# A minibinder against a VapC family toxin

A strand-borne tryptophan, with prolines and arginines nearby, marks this site on the type II toxin-antitoxin system VapC family toxin from an Acidimicrobiales bacterium. The binder is a helical protein of 65 residues. All structures and outcomes here are computed predictions, plausible but untested by experiment.

Target sequence: MSGGLLYVDTSALLRRYVAAPHRLMVVEAMEATSVWVASTLTRTEILLALQEVVVSPEQLSVLWATVRGEWDAFWEVPIDQRCLNRAVDIGGQFGLGTIDALQLAAADRLPRPARFLTLERQQIPAAAELGFEVISALDATQ

Starting binder: RGLTDPEDMELFLRFARKWAKKVSKKDPGKAKKLAELLEEMASAIESGDSEAFNEAAEEFLDVVD

A model of the two together, with the target as the first chain:
């Protein structure tokens, strides 16, 4: 088991809570580490994404409670001015849109070695260049 | 590889305090060592000793694993 830090991008984290492709890979990667990291933006994105994809109000209520309960275990990286400034640098360097750049900027605050879990193909080369071990069901070349 | 910016060290310490509280509830035998490491990290930040900080943080991560 690889100890240390796992930054979890929104694209991957959503798979922990809903039946969707690549869910098993995400769950296994998260359960293989004891330290889960995400940005404050990720919390908002997950709650909104669940609202959009879950039809049953009762199921949505349960999933929101699950996310909020599990969130206490996350290292939450703030989206502060330092993160915003860093996202501009990263986005410009790797040709990334705002949300992708913010995820990488938040992750960039972690000490290395660290792992980066994502299902966004465009994030993979940037995360690798920043020194992360990238975990994804997707290949940067596919 | 360690942290070099004091703001990153303070962010790590804030998370470490929260995490140590959770681990200490599950495994009280670790509580004293975790508290010692948190104090070492805080002292290292105050003195600007990034090497001491990263050594304590690495040991902290080993204890909580």
């Amino acid at each position: 088991m690889s100890g240390g830090l796992l930054y979890v991008d929104t694209s991957a984290l959503l798979r922990r809570y809903v039946a969707a492709p690549h869910r098993l890979m995400v769950v296994e990667a998260m359960e293989a580490t004891s330290v889960w990291v995400a940005s404050t933006l990720t919390r908002t994105e997950i709650l909104l994404a669940l609202q959009e994809v879950v039809v049953s109000p009762e199921q949505l209520s349960v999933l929101w409670a699950t996310v909020r309960g599990e969130w206490d275990a996350f290292w939450e990286v703030p989206i502060d001015q330092r993160c915003l400034n860093r996202a501009v640098d990263i986005g410009g360097q790797f040709g990334l849109g705002t949300i992708d750049a913010l995820q990488l900027a938040a992750a960039d605050r972690l000490p290395r070695p660290a792992r980066f879990l994502t299902l966004e193909r465009q994030q993979i080369p940037a995360a690798a260049e920043l020194g992360f071990e990238v975990i994804s069901a997707l290949d940067a070349t596919q | 590889r360690g942290l070099t910016d004091p703001e990153d060290m303070e962010l790590f310490l804030r998370f470490a305090r929260k995490w140590a509280k959770k681990v200490s509830k599950k495994d009280p035998g670790k509580a004293k060592k975790l508290a010692e490491l948190l104090e070492e990290m805080a002292s290292a930040i105050e003195s600007g000793d990034s090497e001491a900080f990263n050594e304590a943080a690495e040991e902290f991560l080993d204890v909580v694993d």

Each trial mutates the incumbent, the best design so far, and is compared with it. Mutations always refer to the binder.

## The target loop around Pro111 and the binder's ends

Problem: Neither Thr4, in the binder's opening loop, nor Glu58, in helix 3, steadily touches the target. Is binding diminished in the T4L, E58Q variant?

Solution: No, predicted binding is enhanced, and both mutations are kept. Leu4 rests against target Leu110 and Pro111, while Gln58 meets target Pro113 and hydrogen-bonds to the Arg112 backbone, which binder Arg1 releases. Added hydrophobic surface and an amide donor may both help.

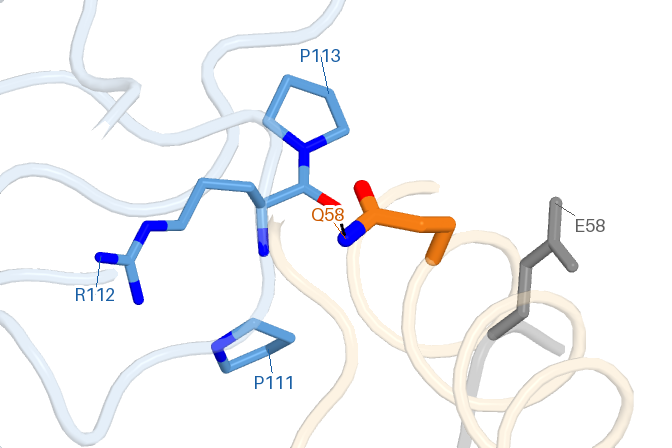
E58Q beside target Pro111, Arg112 and Pro113, with the old side chain gray, the new one orange and target residues blue. Here and below, any dashes link polar atoms that lie close in one sampled model; the discussion ignores those that don't recur across predictions.

Problem: Binder Gln58 holds that loop, Asp65 hydrogen-bonds to target Gly3 and Ser34, and binder Ala20 and Asp62 lack steady contacts. Should a variant with A20G, Q58R, D62E and D65S bind worse?

Solution: Yes, it is predicted to bind worse. Arg58 loses the loop, and Ser65 only grazes target Ser2 and Ser34. Lost hydrogen bonds may contribute, as may flexible glycine in helix 1.

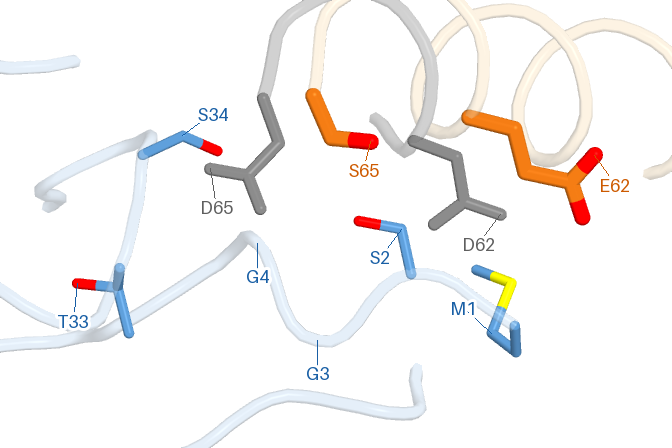
D65S and D62E near target Ser2, Gly3 and Ser34.

Problem: Binder Leu4 touches target Leu110 and Pro111, and binder Lys22 makes a salt bridge and a backbone hydrogen bond with target Asp72. True or false: with L4Y and K22Q, the binder no longer binds as well as the incumbent?

Solution: True; predicted binding is far worse, and the binder cannot be placed reliably. Tyrosine's bulk or the lost charge could be responsible.

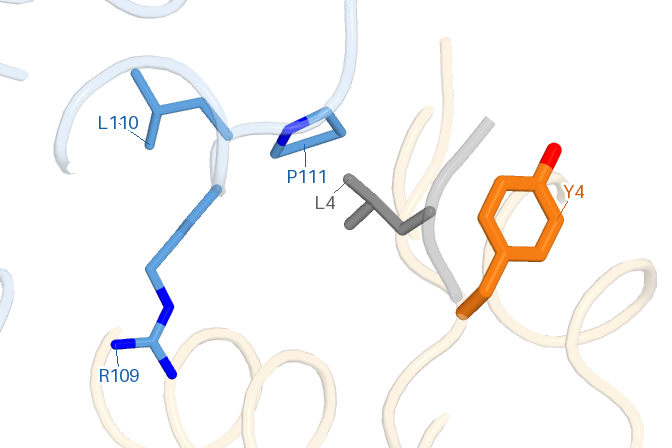
L4Y beside target Arg109, Leu110 and Pro111.

## Helix 1 along target Trp75 and Arg82

Problem: Binder Leu11 lies against target Pro78 and Arg109, and binder Phe15 against target Val35 and Trp75. The binder's Leu4 touches the target loop; its Asp62 has no steady partner. Before ordering L4V, L11E, F15A and D62E together, should we expect better or worse binding?

Solution: Worse; predicted binding drops. Glu11 keeps leucine's neighbours, but Val4 loses steady contact and Ala15 retains only Trp75. The smaller side chains probably cover less hydrophobic surface.

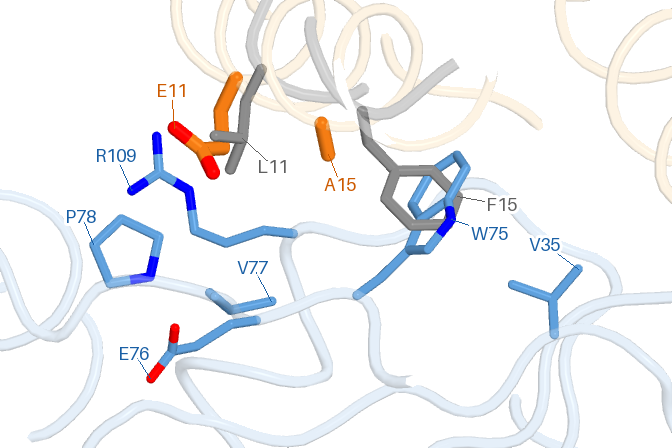
L11E and F15A near target Val35, Trp75, Pro78 and Arg109.

Problem: Binder Glu7 leans on target Arg82 and forms a salt bridge with it. Does E7D help or hurt?

Solution: It hurts predicted binding greatly, leaving no trustworthy arrangement of the complex. Aspartate keeps the charge but is one carbon shorter, which may suit it poorly among these particular binder neighbours.

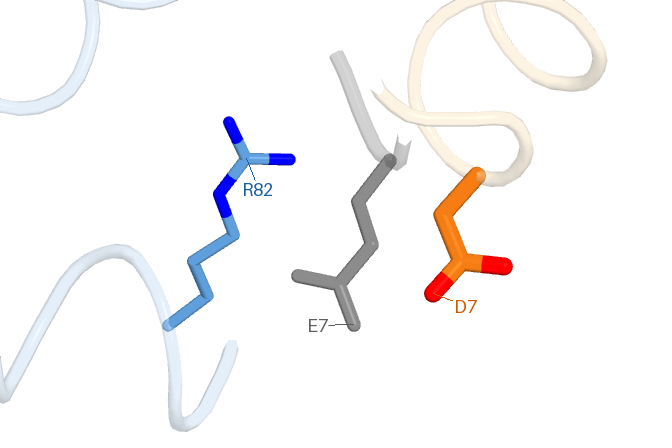
E7D beside target Arg82.

Problem: Binder Asp5 and Lys22 pair with target Arg82 and Asp72, respectively. Binder Phe15 covers target Val35 and Trp75, while binder Val64 brushes target Ser34 and Val35. Would a D5E, F15K, K22A, V64S variant be preferred?

Solution: No, the incumbent is predicted to bind better. Glu5 touches Arg82 without a salt bridge, Lys15 keeps only Trp75, and Ala22 and Ser64 lack steady contacts. Losing charge pairs and an aromatic ring together plausibly explains the decline.

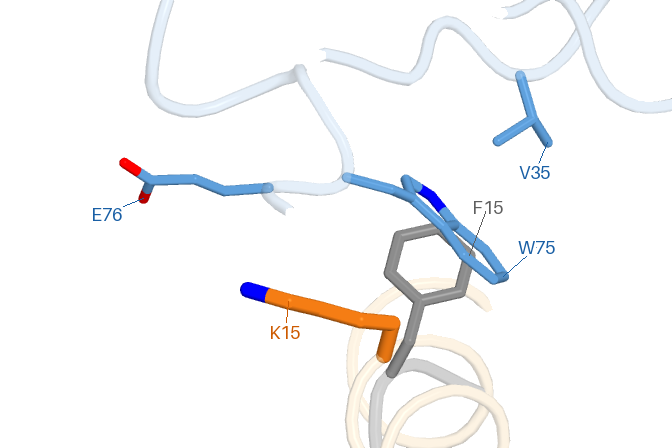
F15K near target Val35, Trp75 and Glu76.

Problem: Binder Trp19 rests on target Ala73, while binder Asp62 has no steady partner. Is binding diminished with W19R and D62S?

Solution: No, modelled binding is enhanced, and this becomes the incumbent. Arg19 merely skims target Ser34 and Val35, and Ser62 gains no partner, so the contacts do not explain the improvement.

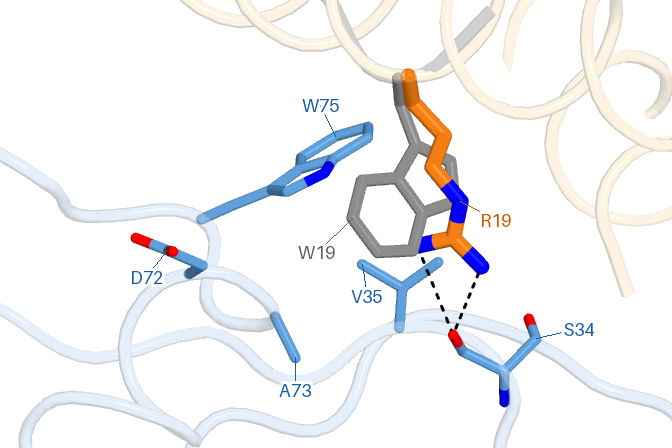
W19R near target Ser34, Val35, Ala73 and Trp75.

Problem: Binder Glu7 pairs with target Arg82, and binder Asp8 with target Arg82 and Arg109. At the binder's ends, Gly2 grazes target Pro111 and Arg112, and Asp65 contacts target Gly3 and Ser34. Should combining G2E, E7D, D8S and D65A weaken binding?

Solution: No, it is expected to bind better, and all four carry forward. Asp7 forms salt bridges with Arg82 and Arg109 despite nearby target Asp80, and Ser8 hydrogen-bonds to Arg109. Glu2 rests on Arg112, while Ala65 makes only glancing contacts. E7D fares badly alone, so context matters: removing the adjacent charge at position 8 may accommodate it.

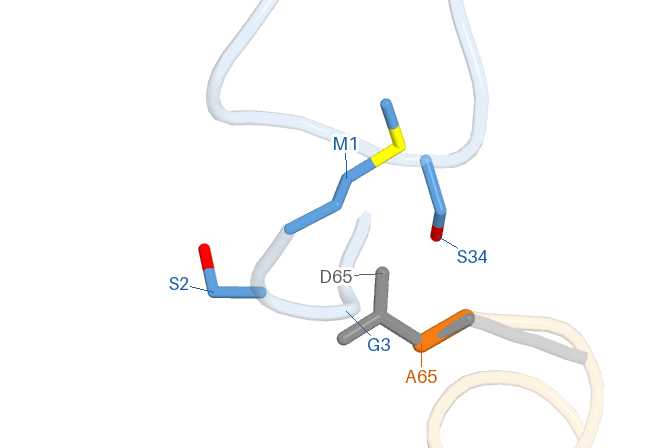
D65A near target Met1, Ser2, Gly3 and Ser34.

## The patch around target Val35 and Trp75

Problem: Binder Phe12 spans target Trp75 and Pro111, and binder Phe15 spans target Val35 and Trp75. True or false: with F12M and F15D, binding falls short of the incumbent's?

Solution: True, by a wide predicted margin, and no dependable pose emerges. Removing both rings while bringing a carboxylate to a hydrophobic patch is probably costly.

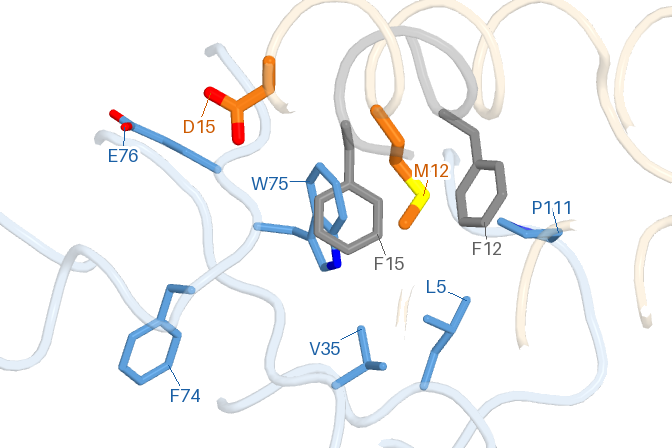
F12M and F15D near target Val35, Trp75 and Pro111.

Problem: Binder Glu2 lies along target Arg112, and binder Phe15 covers target Val35 and Trp75. If we order the E2L, F15Y variant, should it bind better or worse?

Solution: Worse; computed binding drops. Leu2 meets target Pro111 and Tyr15 adds target Phe74, but binder Lys22 and Leu61 lose contacts. Tyrosine's hydroxyl may be awkward to bury, or the acid near Arg112 may be missed.

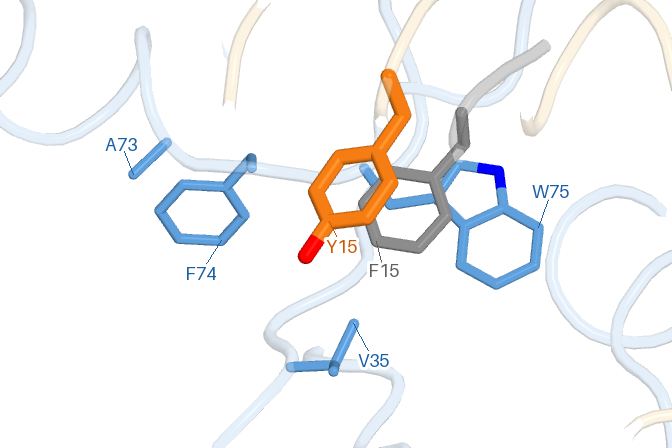
F15Y near target Val35, Phe74 and Trp75.

Problem: Binder Val64, at the end of helix 3, lightly touches target Ser34 and Val35. Does V64I help or hurt?

Solution: It helps predicted binding and is kept. Ile64 only brushes Val35, and binder Lys22 and Leu61 lose contacts here too, so the interface offers no clear explanation.

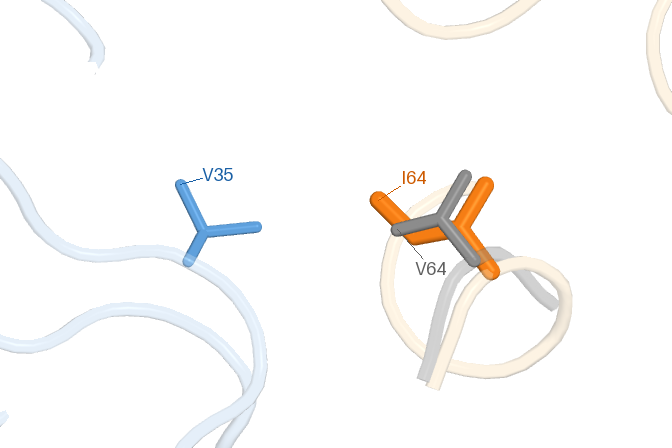
V64I beside target Val35.

Problem: Binder Ser8 hydrogen-bonds to target Arg109, and binder Phe15 sits on target Val35 and Trp75. Would S8L with F15Y be preferred for engaging the target?

Solution: No, the incumbent is predicted to bind far better. Leu8 touches target Trp75 and Arg109 without the hydrogen bond, and Tyr15 again adds target Phe74. The binder shifts, losing packing against target Leu110 and Arg82, which suggests that the extra bulk disturbs its seating.

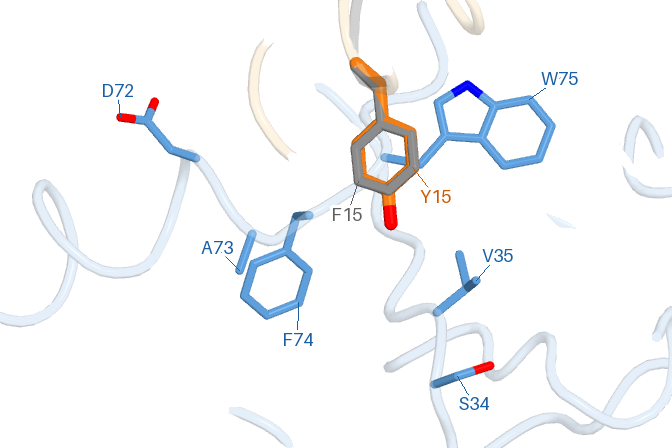
F15Y near target Val35, Phe74 and Trp75, with the old binder overlaid on the new pose.

## Helix 3 and the target's Arg112 backbone

Problem: Binder Asn54 hydrogen-bonds to the backbone of target Arg112, while binder Arg1 has no steady contact. Is binding diminished with R1Y and N54D?

Solution: Yes, predicted binding is greatly diminished. Asp54 loses the bond, Tyr1 only skims target Arg112 and Pro113, and binder Glu2, Leu4 and Asp7 lose packing. One likely factor is that aspartate cannot donate a hydrogen bond to a backbone carbonyl.

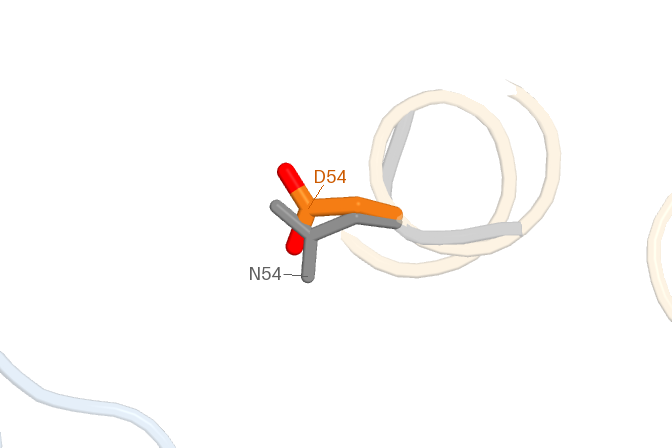
N54D, with the old binder overlaid on the new pose.

Problem: Binder Gln58 bonds to the same backbone and touches target Pro113; binder Ser62 lacks a steady partner. In choosing designs to keep, should we expect Q58R with S62E to bind worse?

Solution: Yes, modelled binding is worse than the incumbent's. Arg58 keeps Pro113 but loses the hydrogen bond, and Glu62 grazes target Gly3. Arginine may be too long to reproduce the amide's geometry.

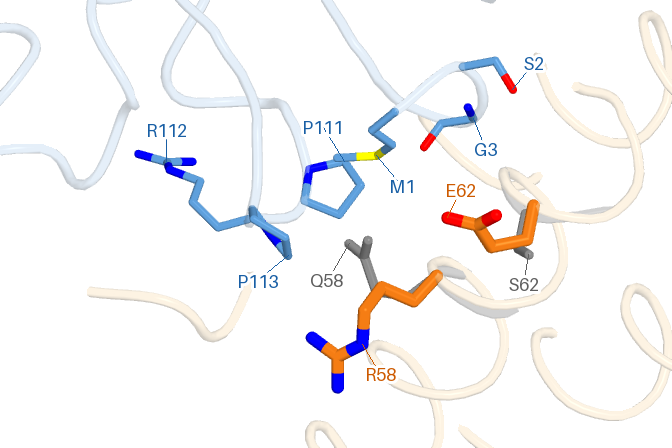
Q58R and S62E near target Gly3, Arg112 and Pro113.

Problem: Binder Ser8, Arg19 and Gln58 now hydrogen-bond to target Arg109, the Ala73 backbone and the Arg112 backbone, respectively. Binder Lys33, in helix 2, makes no steady contact. True or false: S8D, R19H, K33R and Q58E together reduce binding?

Solution: True, the variant is predicted to bind less well. Asp8 pairs with target Arg82 and Arg109, and His19 hydrogen-bonds to target Trp75, but Glu58 disengages. Losing the amide, along with some packing by binder Leu4 and Asp7, may outweigh the gains.

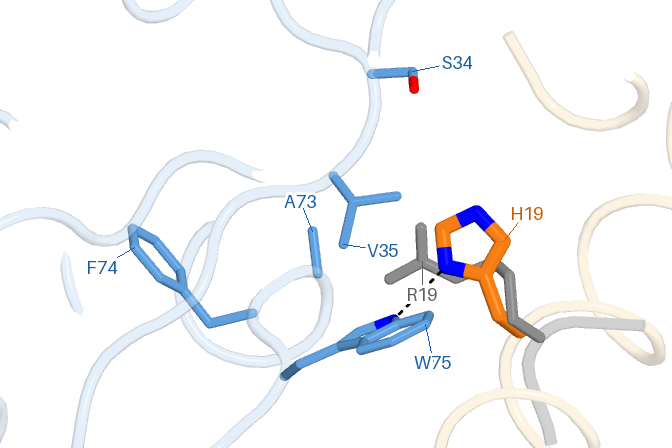
R19H near target Val35, Ala73 and Trp75.

## The binder's leucines and the target's prolines

Problem: Binder Leu11 nestles among target Trp75, Pro78 and Arg109. Before we order it, does the L11Q variant bind better or worse?

Solution: Far worse; predicted binding drops sharply. Gln11 keeps only Pro78, and binder Asp7 loses its salt bridge to target Arg82. This lone mutation suggests that leucine's branched, nonpolar side chain both fills the space and positions helix 1.

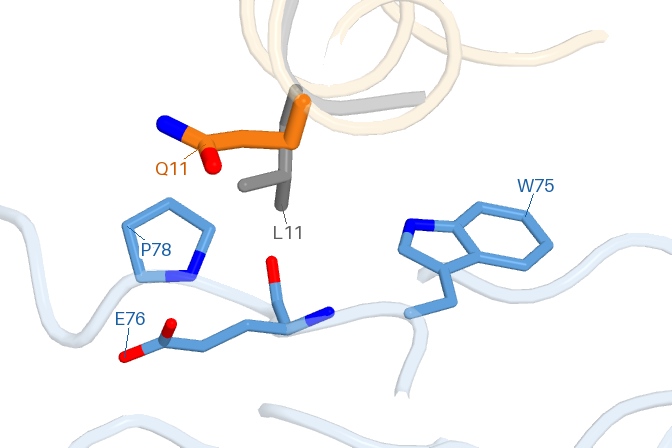
L11Q near target Trp75, Glu76 and Pro78, with the old binder overlaid on the new pose.

Problem: Binder Glu2 touches target Arg112, and binder Leu4 touches target Leu110 and Pro111. Does E2S with L4M help or hurt?

Solution: It hurts in the prediction. Ser2 has no steady contact, and Met4 keeps only Pro111. Methionine is also hydrophobic, so shape may matter here, though the loss of Glu2 could equally be responsible.

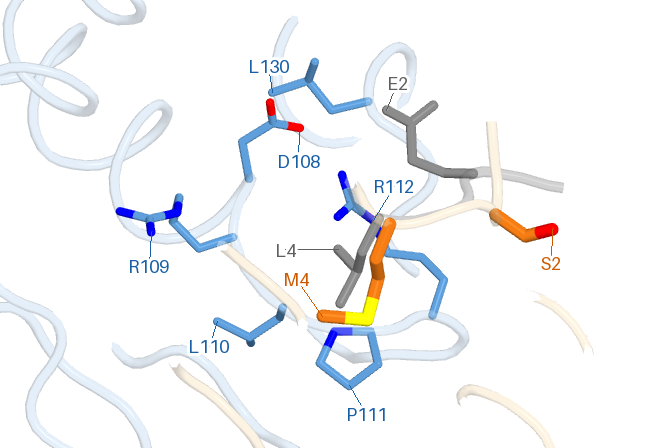
L4M and E2S near target Leu110, Pro111 and Arg112.

Problem: Binder Leu11 contacts target Trp75, Pro78 and Arg109, while binder Gln58 engages target Arg112 and Pro113. Would the L11K, Q58D variant be preferred?

Solution: No, the incumbent is expected to bind far better, and the variant's placement is uncertain. Lysine probably brings unwelcome positive charge near Arg109, while aspartate lacks glutamine's reach and donor group.

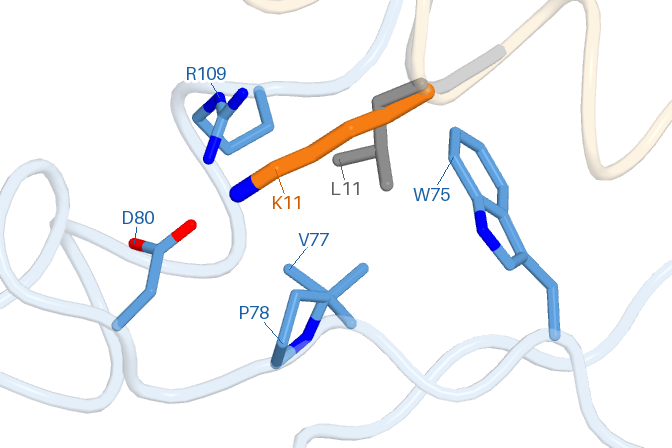
L11K near target Trp75, Pro78 and Arg109, with the variant overlaid on the earlier design's pose.

Problem: Binder Leu4 and Gln58 together contact the target loop from Leu110 to Pro113. Is binding diminished with L4T and Q58E?

Solution: Yes, computed binding is greatly diminished. The binder shifts, Thr4 has no steady contact, and Glu58 only brushes target Met1. Reversing the first trial's mutations supports the value of this pair without separating their contributions.

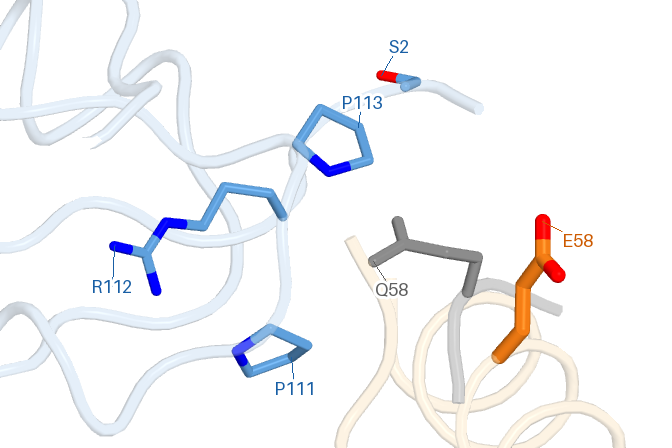
Q58E near target Ser2, Pro111, Arg112 and Pro113.

## The whole interface

The best design is the incumbent established by V64I. It carries G2E, T4L, E7D, D8S, W19R, E58Q, D62S, V64I and D65A. Its interface is modelled with confidence, and its predicted binding is far better than the starting design's.

Final binder: RELLDPDSMELFLRFARKRAKKVSKKDPGKAKKLAELLEEMASAIESGDSEAFNEAAQEFLSVIA

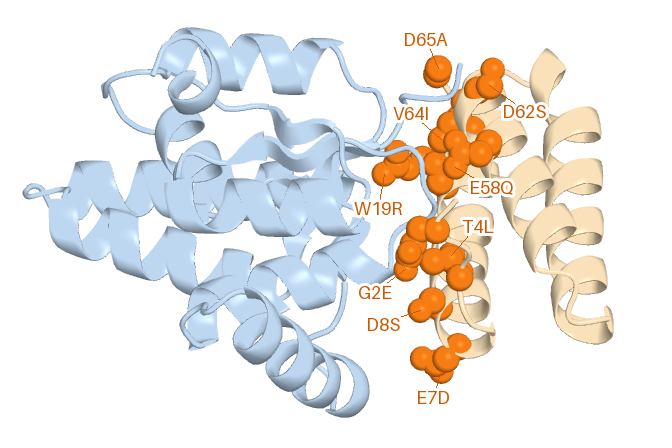
The final complex, with the target pale blue, the binder pale orange and side chains that differ from the start as orange spheres.

The predictions favor a hydrophobic face on helix 1, with binder Leu11, Phe12 and Phe15 surrounding target Trp75 and reaching target Pro78, Pro111 and Val35. Leu11 has the most direct support, since the phenylalanines change only alongside other mutations.

Beside this face, they favor acids and a small polar residue: binder Asp5, Asp7 and Ser8 facing target Arg82 and Arg109. These are best treated as a set, because the result of shortening position 7 depends on the accompanying mutations.

At the target loop from Leu110 to Pro113, they favor binder Glu2 and Leu4 for packing, with the neutral amides Asn54 and Gln58 bonding to the backbone. Binder Ile64, and Arg19 together with Ser62, also improve the predictions, for less evident reasons.

Variants fare worse when they include polar or charged residues at binder position 11, any tested replacement for Leu4 or Phe15, leucine at position 8, an acid at 54, or an acid or arginine at 58. Most of these warnings come from combined mutations. Overall, the predictions favor keeping the nonpolar fit and the hydrogen bonds to the target backbone over simply adding contacts.